The target was the lipid/polyisoprenoid-binding YceI-like domain-containing protein.

Target sequence: MTTHFFRVDYSAGLSGFALFAMSDEKVRGTDVAGLSYRGSYKQSGSTIKANVSMSIPAGTQLVTGTCPEHQSFDFPINFDTERPIQTQLSLPIGQISVAITPLP

Starting minibinder sequence: MEDKKKLIDLAVKFIEILVENDPDKEEEFEKIAKEFHKEAKKLAKKGLPKEKIFAAVAEAMREAKGGASEETKERIRKKLEELL

Co-folded model of the target and the binder:
């Protein structure tokens, strides 16, 4: 099974940079803010359709202030192993612009 | 170089955990990521941008596409030492 790596640049009220690894239909990642990501994916050709759970530890500094307790948000998101993707996510914390770059 | 050694040690560990993708290591991953972020912040204050650090980690992660054997982890360490 080939492991796929991605760089994810995101912006909302905060800008950030995340790294994702995908293998065996499992997703794992982390970002510069200390958030963690996990989930599952299915691949069809170069297209990866993932369901990702974003975990925000207690004490994390968010645009809305320090997060008082652990929170988790799930969202679907697509990756492509051969080309960049620009997309937007609607999360309870707001709209987030996402630029995804594969790391061959 | 001493300031970067701890960062590189942490980066090797968190790359290993990412590649293993073991659900039983979620707490360990979170701890390592926090420590890595803390060390990256220290280096950023000394003029090593976080973007450069994360880009170096991204490049080193390519070494682990086949797994994180001890030989692979040593190659990752050497790569990070070259890039940082």
């Amino acid at each position: 099974m080939t492991t796929h790596f991605f760089r994810v640049d995101y912006s909302a009220g905060l800008s950030g940079f995340a790294l994702f690894a995908m293998s065996d239909e499992k997703v794992r990642g982390t970002d510069v803010a200390g958030l963690s990501y996990r989930g599952s994916y299915k691949q069809s050709g170069s297209t990866i359709k993932a369901n990702v759970s974003m975990s925000i530890p207690a004490g994390t500094q968010l645009v809305t202030g320090t997060c008082p307790e652990h929170q988790s948000f799930d969202f679907p998101i697509n990756f492509d192993t051969e080309r960049p993707i620009q997309t937007q996510l609607s999360l309870p914390i707001g709209q987030i612009s996402v630029a995804i770059t594969p790391l061959p | 170089m001493e300031d970067k050694k701890k960062l590189i040690d942490l980066a090797v560990k968190f790359i290993e955990i990412l590649v293993e993708n073991d659900p039983d290591k979620e707490e360990e991953f979170e701890k390592i990521a926090k420590e890595f972020h803390k060390e990256a912040k220290k280096l950023a204050k000394k003029g090593l941008p976080k973007e450069k650090i994360f880009a170096a980690v991204a490049e080193a992660m390519r070494e682990a596409k086949g797994g994180a054997s001890e030989e692979t982890k040593e190659r990752i360490r050497k790569k990070l030492e070259e890039l940082l």

All structures and binding outcomes described here were computed by a prediction model, not measured in a laboratory.

The first variant carried Glu30→Trp in helix 2 of the binder and was predicted to bind about as avidly as the starting design. Glu30 had only grazed target Ser36, whereas the indole lay against target Gly29, Ser36, Tyr37 and Arg38. Covering more of these strands brought no evident benefit, so the starting design remained the incumbent, the best design so far.

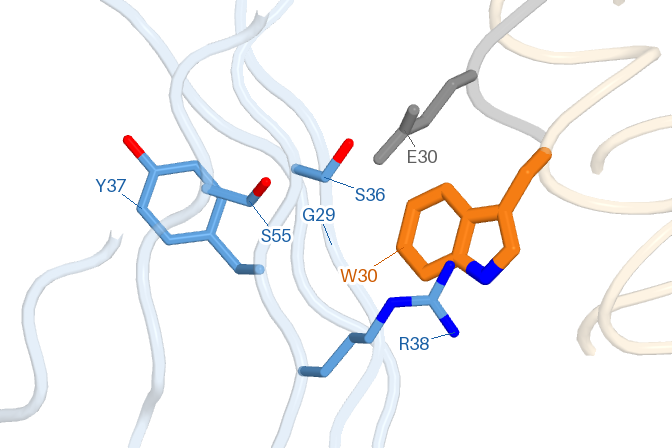
Binder Glu30→Trp near target Gly29, Ser36, Tyr37 and Arg38, with the old side chain gray, the new one orange and the target residues blue. Dashes in these pictures mark polar contacts in a single prediction; only those that persist from model to model count as bonds in the text.

Asp22→Glu, in the loop after the binder's first helix, produced predicted binding equivalent to the incumbent's. Both residues hydrogen-bonded to target Arg28 through their backbone, which probably explains why a longer side chain of the same charge mattered little. The edit was not kept.

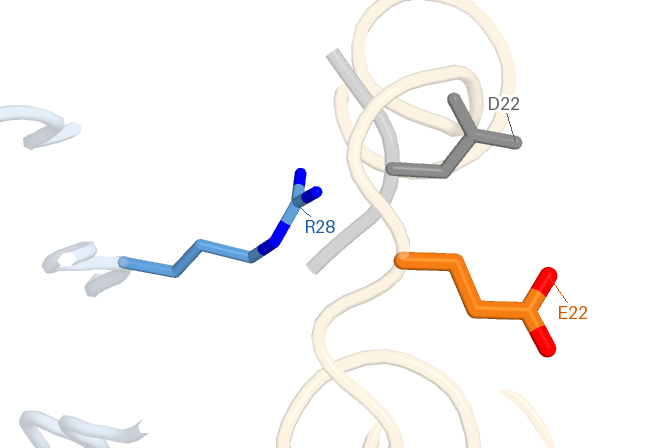
Binder Asp22→Glu beside target Arg28.

The Glu30→Leu variant was modelled to bind about as well as the incumbent. Like glutamate, leucine made only glancing contact with target Ser36. This helix 2 position apparently contributed too little in the starting design for the loss of its charge to matter, and Glu30 stayed.

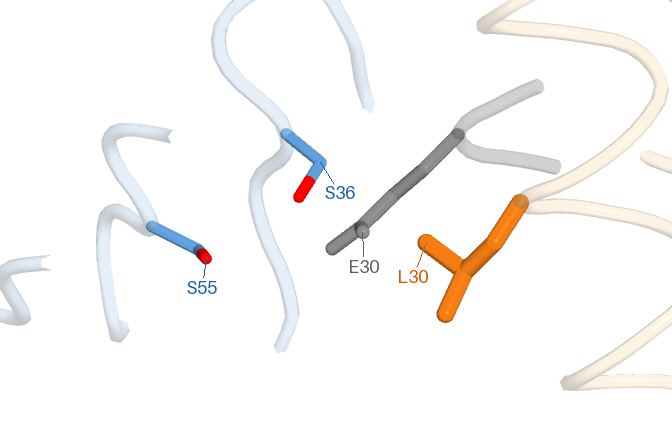
Binder Glu30→Leu near target Ser36 and Ser55.

His37→Trp, further along helix 2, was computed to be affinity-neutral. Histidine had merely brushed target Val32, while tryptophan packed against target Phe17, Asp31 and Val32 and hydrogen-bonded to the Asp31 backbone. Other gains included a salt bridge from binder Glu51 to target Arg7, although binder Phe54 lost its contact with target Asp31. The richer interface did not translate into an advantage, and the incumbent stood.

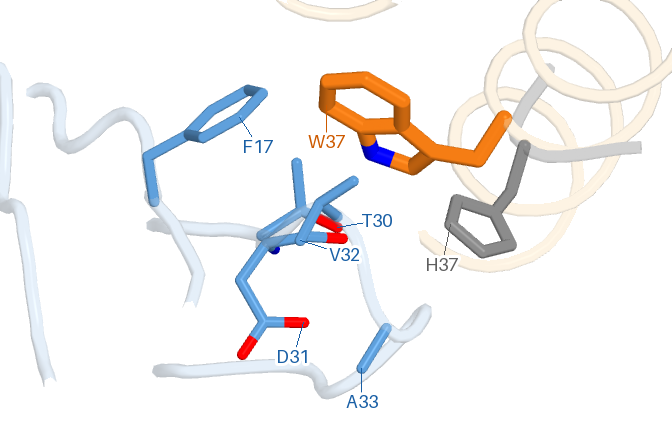
Binder His37→Trp with target Phe17, Thr30, Asp31 and Val32.

The predicted effect of Met61→Gln, in helix 3, was unfavorable. Methionine had rested on target Phe5 and Leu19, a hydrophobic patch on the strands. The variant could not be placed reliably on the target, so its contacts were unknown, but a polar amide would plausibly suit that patch less than a flexible, nonpolar thioether. Met61 was retained.

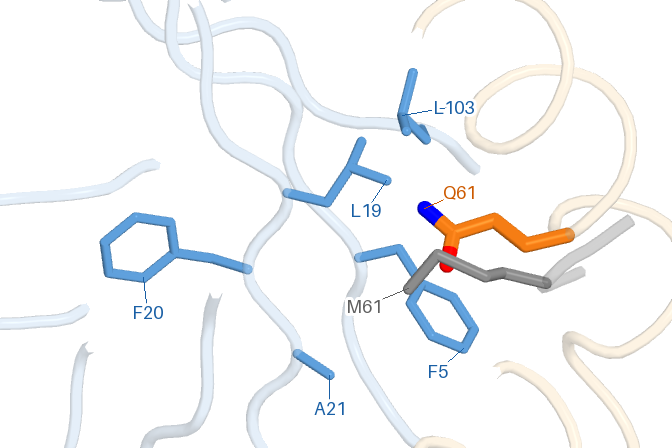
Binder Met61→Gln with target Phe5, Leu19, Ala21 and Leu103.

The binder with both Asp22→Gly in the loop and Arg62→Lys in helix 3 was expected to bind more avidly than the incumbent. The backbone hydrogen bond from Asp22 to target Arg28 gave way to faint contacts between Gly22 and target Lys26 and Arg28. Likewise, Arg62 had hydrogen-bonded to the backbone of target Pro104, whereas Lys62 only skimmed that residue and Leu103. Elsewhere, binder His37 gained a hydrogen bond to the backbone of target Asp31. A more flexible loop may have let the binder settle differently, but neither edit was tested alone, so neither could be credited. Both passed into the new incumbent.

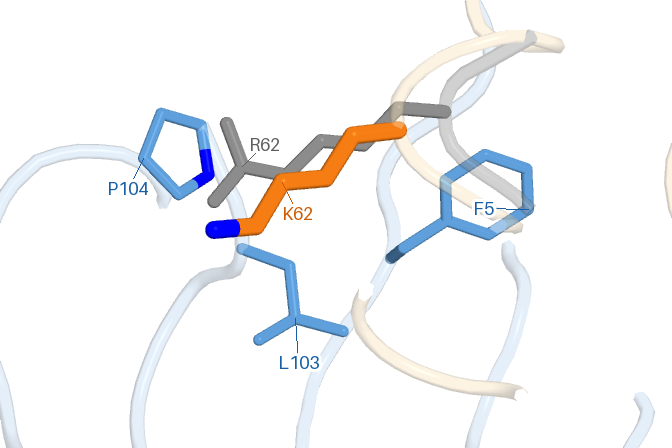
Binder Arg62→Lys near target Phe5, Leu103 and Pro104.

Ala33→Val, in helix 2, produced tighter predicted binding than the incumbent. Alanine had made no consistent contact with the target, but valine reached target Thr30, and its branched side chain probably filled a small gap over that strand. Binder Leu18, Val19 and Ala58 also gained packing against target Phe5, Thr3 and Leu19, respectively, while binder Asn21 lost its hydrogen bond to the backbone of target Ser23. This variant became the incumbent.

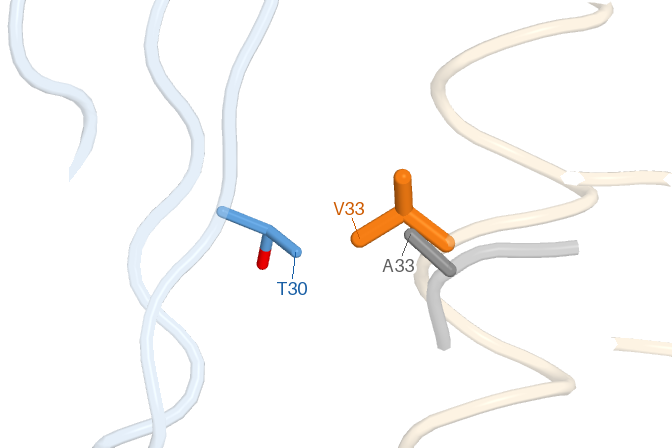
Binder Ala33→Val beside target Thr30.

The His37→Thr variant was predicted to bind far worse than the incumbent. By now His37 hydrogen-bonded to target Thr30 and the backbone of target Asp31, besides lying against target Gly34. Threonine kept only the Gly34 contact, presumably because its hydroxyl could not reach as far as the imidazole. Binder Leu18, Lys50 and Met61 also lost some packing, and a new salt bridge from binder Glu30 to target Arg38 evidently did not compensate. His37 stayed.

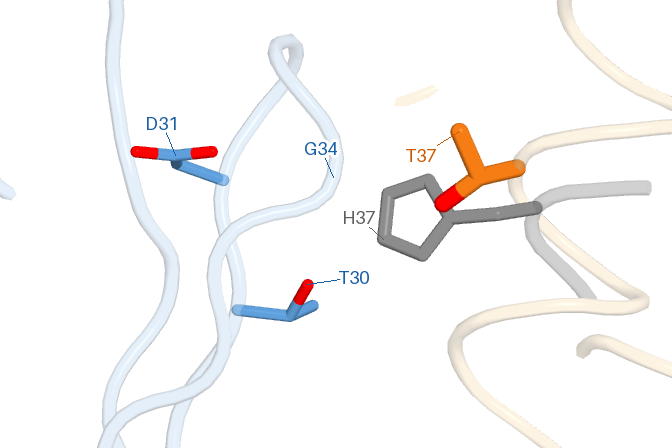
Binder His37→Thr with target Thr30, Asp31 and Gly34.

Glu30→His was computed to be affinity-reducing. In this incumbent, Glu30 formed a hydrogen bond from helix 2 to target Ser36, whereas histidine found no stable partner on the target. The tryptophan and leucine edits had been made before that bond was present, which may explain why they cost nothing. A position's tolerance can change as the design around it changes. The edit was discarded.

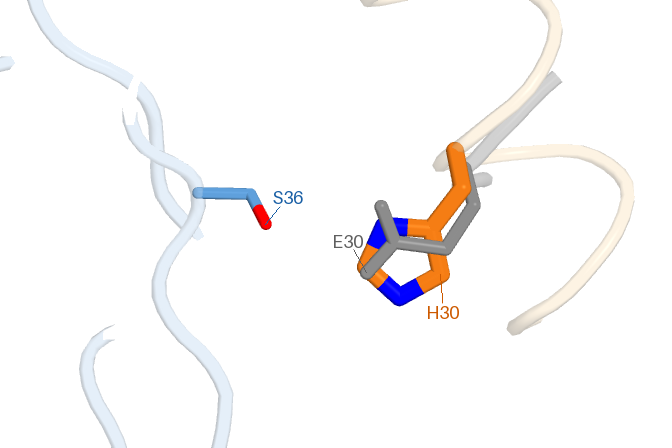
Binder Glu30→His beside target Ser36.

The modelled effect of Phe54→Asn, in helix 3, was strongly unfavorable. The phenyl ring had spanned target Phe17, Leu19, Thr30, Asp31 and Val32, and asparagine retained only Phe17 and Val32. Packing by Phe14, Leu18 and Val19 in the binder's first helix also diminished, although the Gly22 backbone gained a hydrogen bond to target Arg28. A small polar amide seemed a poor substitute for a broad ring on this largely hydrophobic surface, and Phe54 was kept.

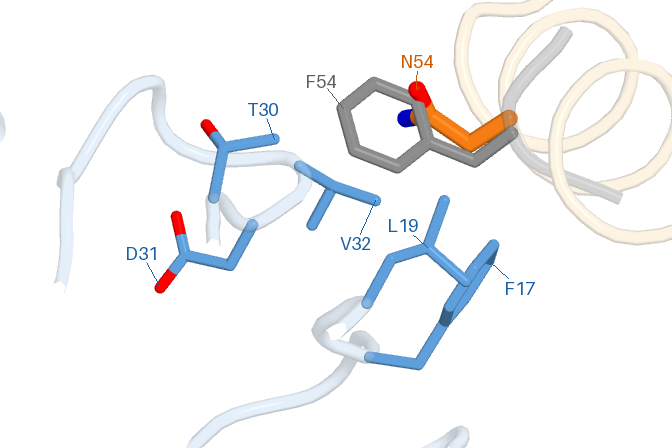
Binder Phe54→Asn with target Phe17, Leu19, Thr30, Asp31 and Val32.

The binder with Phe29→Lys, in helix 2, was expected to bind less avidly than the incumbent. Phenylalanine had lain over target Arg28 and Gly29, where the absence of a glycine side chain leaves room for a flat ring. Lysine instead brought a positive charge close to that arginine, so lost packing and repulsion probably both contributed. Binder Glu30 also traded its hydrogen bond with target Ser36 for a salt bridge with target Arg38. The incumbent was unchanged.

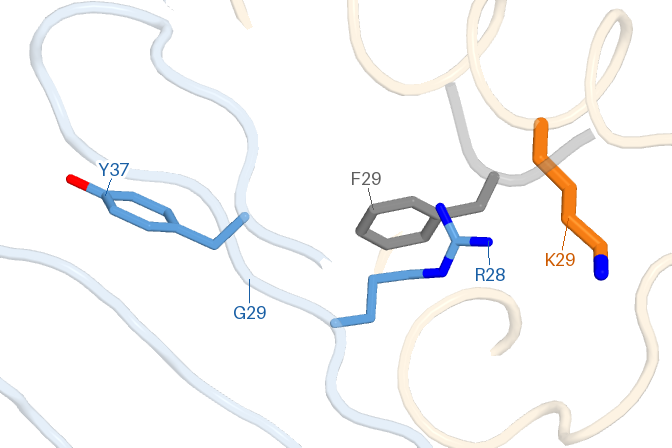
Binder Phe29→Lys near target Arg28, Gly29 and Tyr37.

Phe29→Ser together with Lys65→Tyr, in the loop after helix 3, produced much looser predicted binding than the incumbent. Serine scarcely reached target Arg28 and no longer covered Gly29. Lys65 had packed against target Phe5 and Pro104 and hydrogen-bonded to the backbone of target Leu103 and Pro104, but tyrosine kept only the Pro104 packing. Since both sites lost contacts, this variant alone could not apportion the damage. Neither edit was adopted.

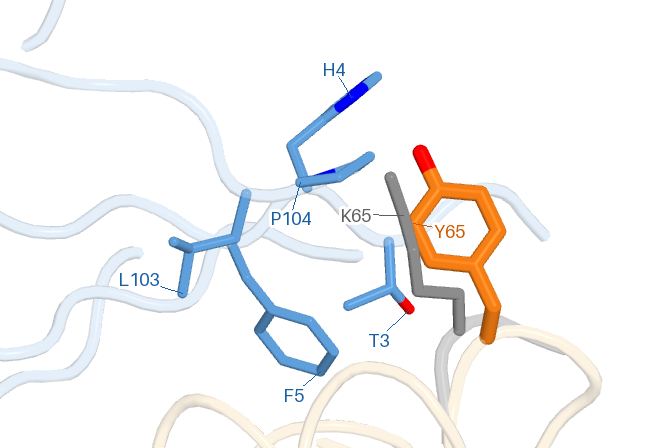
Binder Lys65→Tyr with target Thr3, Phe5, Leu103 and Pro104.

The Phe29→Pro variant was modelled to bind worse than the incumbent. Proline still met target Arg28 but left Gly29 uncovered, and binder Leu18, Val19 and Met61 lost some packing. Proline can also distort a helix, yet the loss of the ring over target Gly29, shared with the lysine and serine variants, offered a simpler common explanation. Phe29 remained.

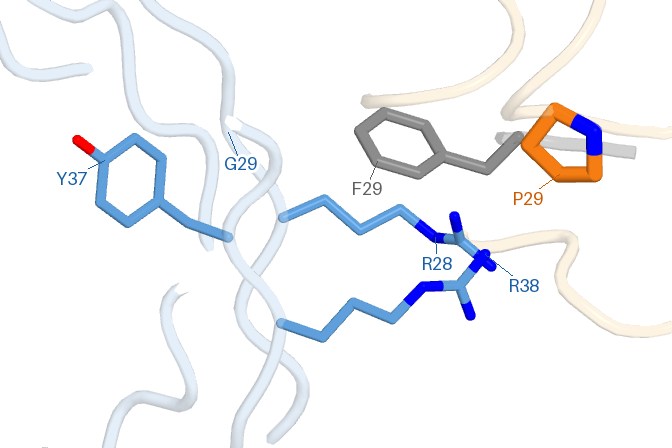
Binder Phe29→Pro near target Arg28, Gly29, Tyr37 and Arg38.

Lys65→Tyr on its own was computed to be strongly affinity-reducing. No dependable arrangement of the complex emerged, so the tyrosine's contacts could not be assigned. Lysine probably suited the site because its slender chain could lie against target Phe5 and Pro104 while its amino group bonded to the backbone at the target's C-terminal end. This edit was thus sufficient for a large predicted loss without Phe29→Ser, and it was rejected.

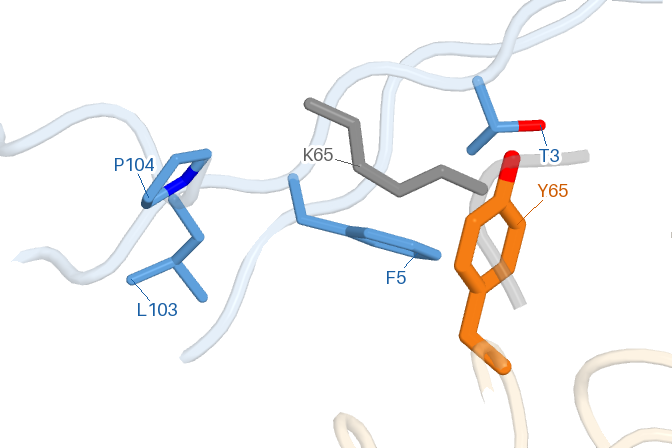
Binder Lys65→Tyr near target Phe5, Leu103 and Pro104, with the variant superimposed on the earlier design's pose.

The predicted effect of Phe54→Lys was strongly unfavorable. Of the ring's packing partners, lysine kept only target Phe17. It formed a salt bridge with target Asp9 but also approached the like charge of target Arg7. As with asparagine, the binder's first helix lost packing, and new hydrogen bonds from binder Gly22 and His37 did not offset the losses. Both variants suggested that position 54 needed broad nonpolar contact, and the incumbent stood.

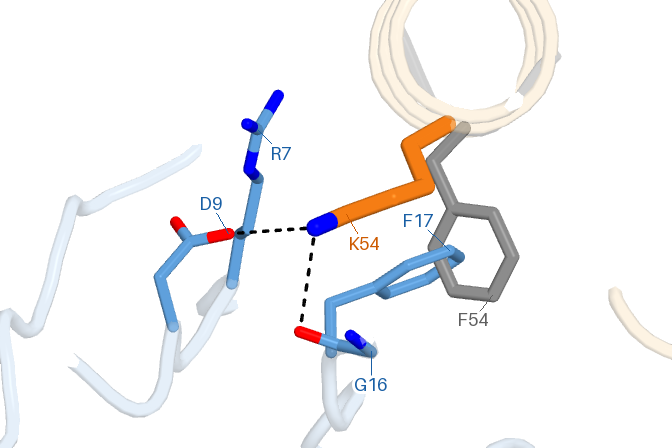
Binder Phe54→Lys near target Arg7, Asp9 and Phe17, with the old binder superimposed on the new pose.

The binder with Ala58→Ile in helix 3 and Lys65→Arg in the following loop was expected to bind about as avidly as the incumbent. It shifted on the target, and where Ala58 had touched target Leu19, isoleucine met target Leu103 and Pro104. Arginine preserved only the hydrogen bond to the Pro104 backbone. Binder Phe14 gained packing against target Leu19, Ala21 and Arg28, while binder Leu18, Val19 and Phe29 gave up contacts. Gains and losses apparently balanced, though the edits' separate effects were unresolved, and neither was carried forward.

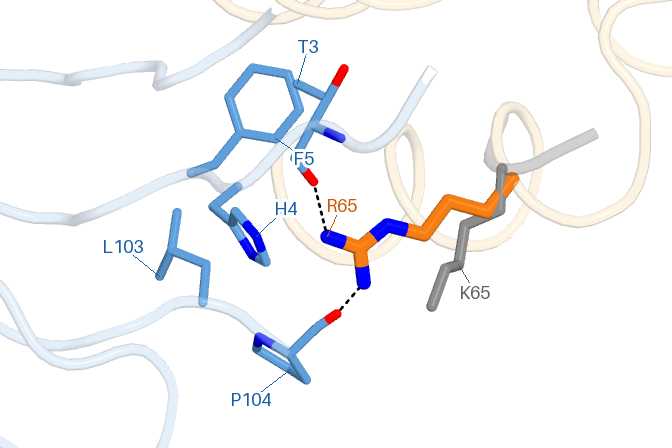
Binder Lys65→Arg near target Phe5, Leu103 and Pro104, with the old binder superimposed on the new pose.

Phe36→Leu, in helix 2, produced much tighter predicted binding than the incumbent. Neither side chain made sustained contact with the target, so direct contacts did not explain the result. In the loop after helix 1, however, the backbone of binder Glu20 gained a hydrogen bond to target Lys26, and that of Gly22 bonded to target Asp24 and Lys26. Binder Leu18, Phe54 and Met61 each lost some packing. The smaller residue may have altered how the helices fitted together and so repositioned the loop. This variant became the incumbent.

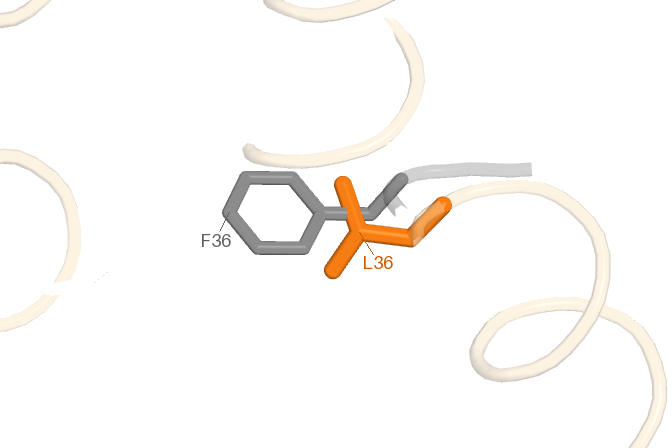
Binder Phe36→Leu, with no target residue near enough to be drawn.

The variant combining Asp24→Glu in the loop with His37→Glu in helix 2 was predicted to bind far worse than the incumbent. Binder Asp24 had lain against target Lys26 and formed a salt bridge with target Arg28, while His37 had engaged target Thr30, Asp31 and Gly34. The model gave no trustworthy placement for the variant. A carboxylate at 37 could not donate hydrogen bonds and might be repelled by target Asp31, and a longer side chain at 24 might strain the salt bridge, but the two effects could not be separated. Both edits were dropped.

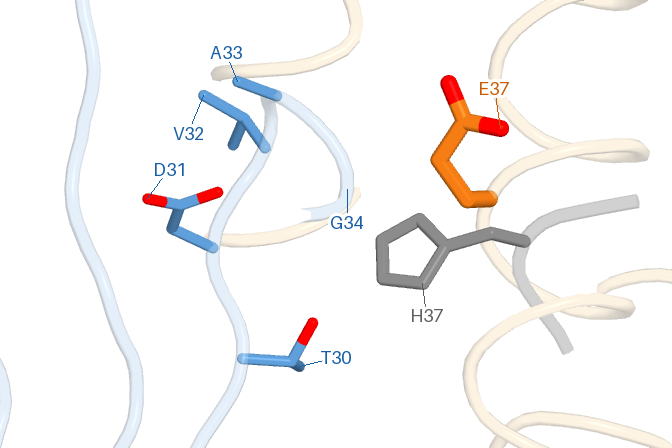
Binder His37→Glu with target Thr30, Asp31, Val32 and Gly34.

The best design overall was therefore the one carrying Asp22→Gly, Ala33→Val, Phe36→Leu and Arg62→Lys. Its interface was modelled with confidence, and it was predicted to bind far better than the starting design.

Final sequence: MEDKKKLIDLAVKFIEILVENGPDKEEEFEKIVKELHKEAKKLAKKGLPKEKIFAAVAEAMKEAKGGASEETKERIRKKLEELL

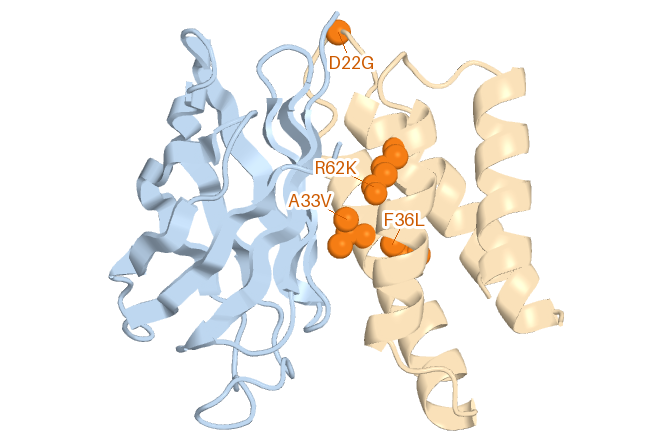
The whole final complex, with the target pale blue, the binder pale orange and the side chains that differ from the start shown as orange spheres.

Taken together, the predictions favored a binder that laid nonpolar side chains across the target's strands: a broad ring at position 54 by target Phe17, Thr30 and Val32, methionine at 61 on target Phe5 and Leu19, and an aromatic ring at 29 over target Arg28 and Gly29. Binder Phe14, Leu18, Val19, Val57 and Ala58 extended this surface, though none was edited alone. Valine was preferred to alanine at 33, although its contact with target Thr30 was not evident in the final complex, and leucine was much preferred to phenylalanine at 36, apparently for indirect reasons.

Around this surface, the predictions favored polar groups of suitable reach: histidine at 37 for target Thr30 and the Asp31 backbone, glutamate at 30 for target Ser36 and Arg38, and a long basic side chain at 65 for the target's C-terminal backbone. The best design also presented its Gly22 loop backbone to target Asp24 and Lys26. The changes to avoid, on these predictions, were polar replacements at 54 or 61, lysine or proline at 29, threonine at 37, histidine at 30 and tyrosine at 65. Simply enlarging the contact area with tryptophan at 30 or 37 gave the starting design no predicted advantage.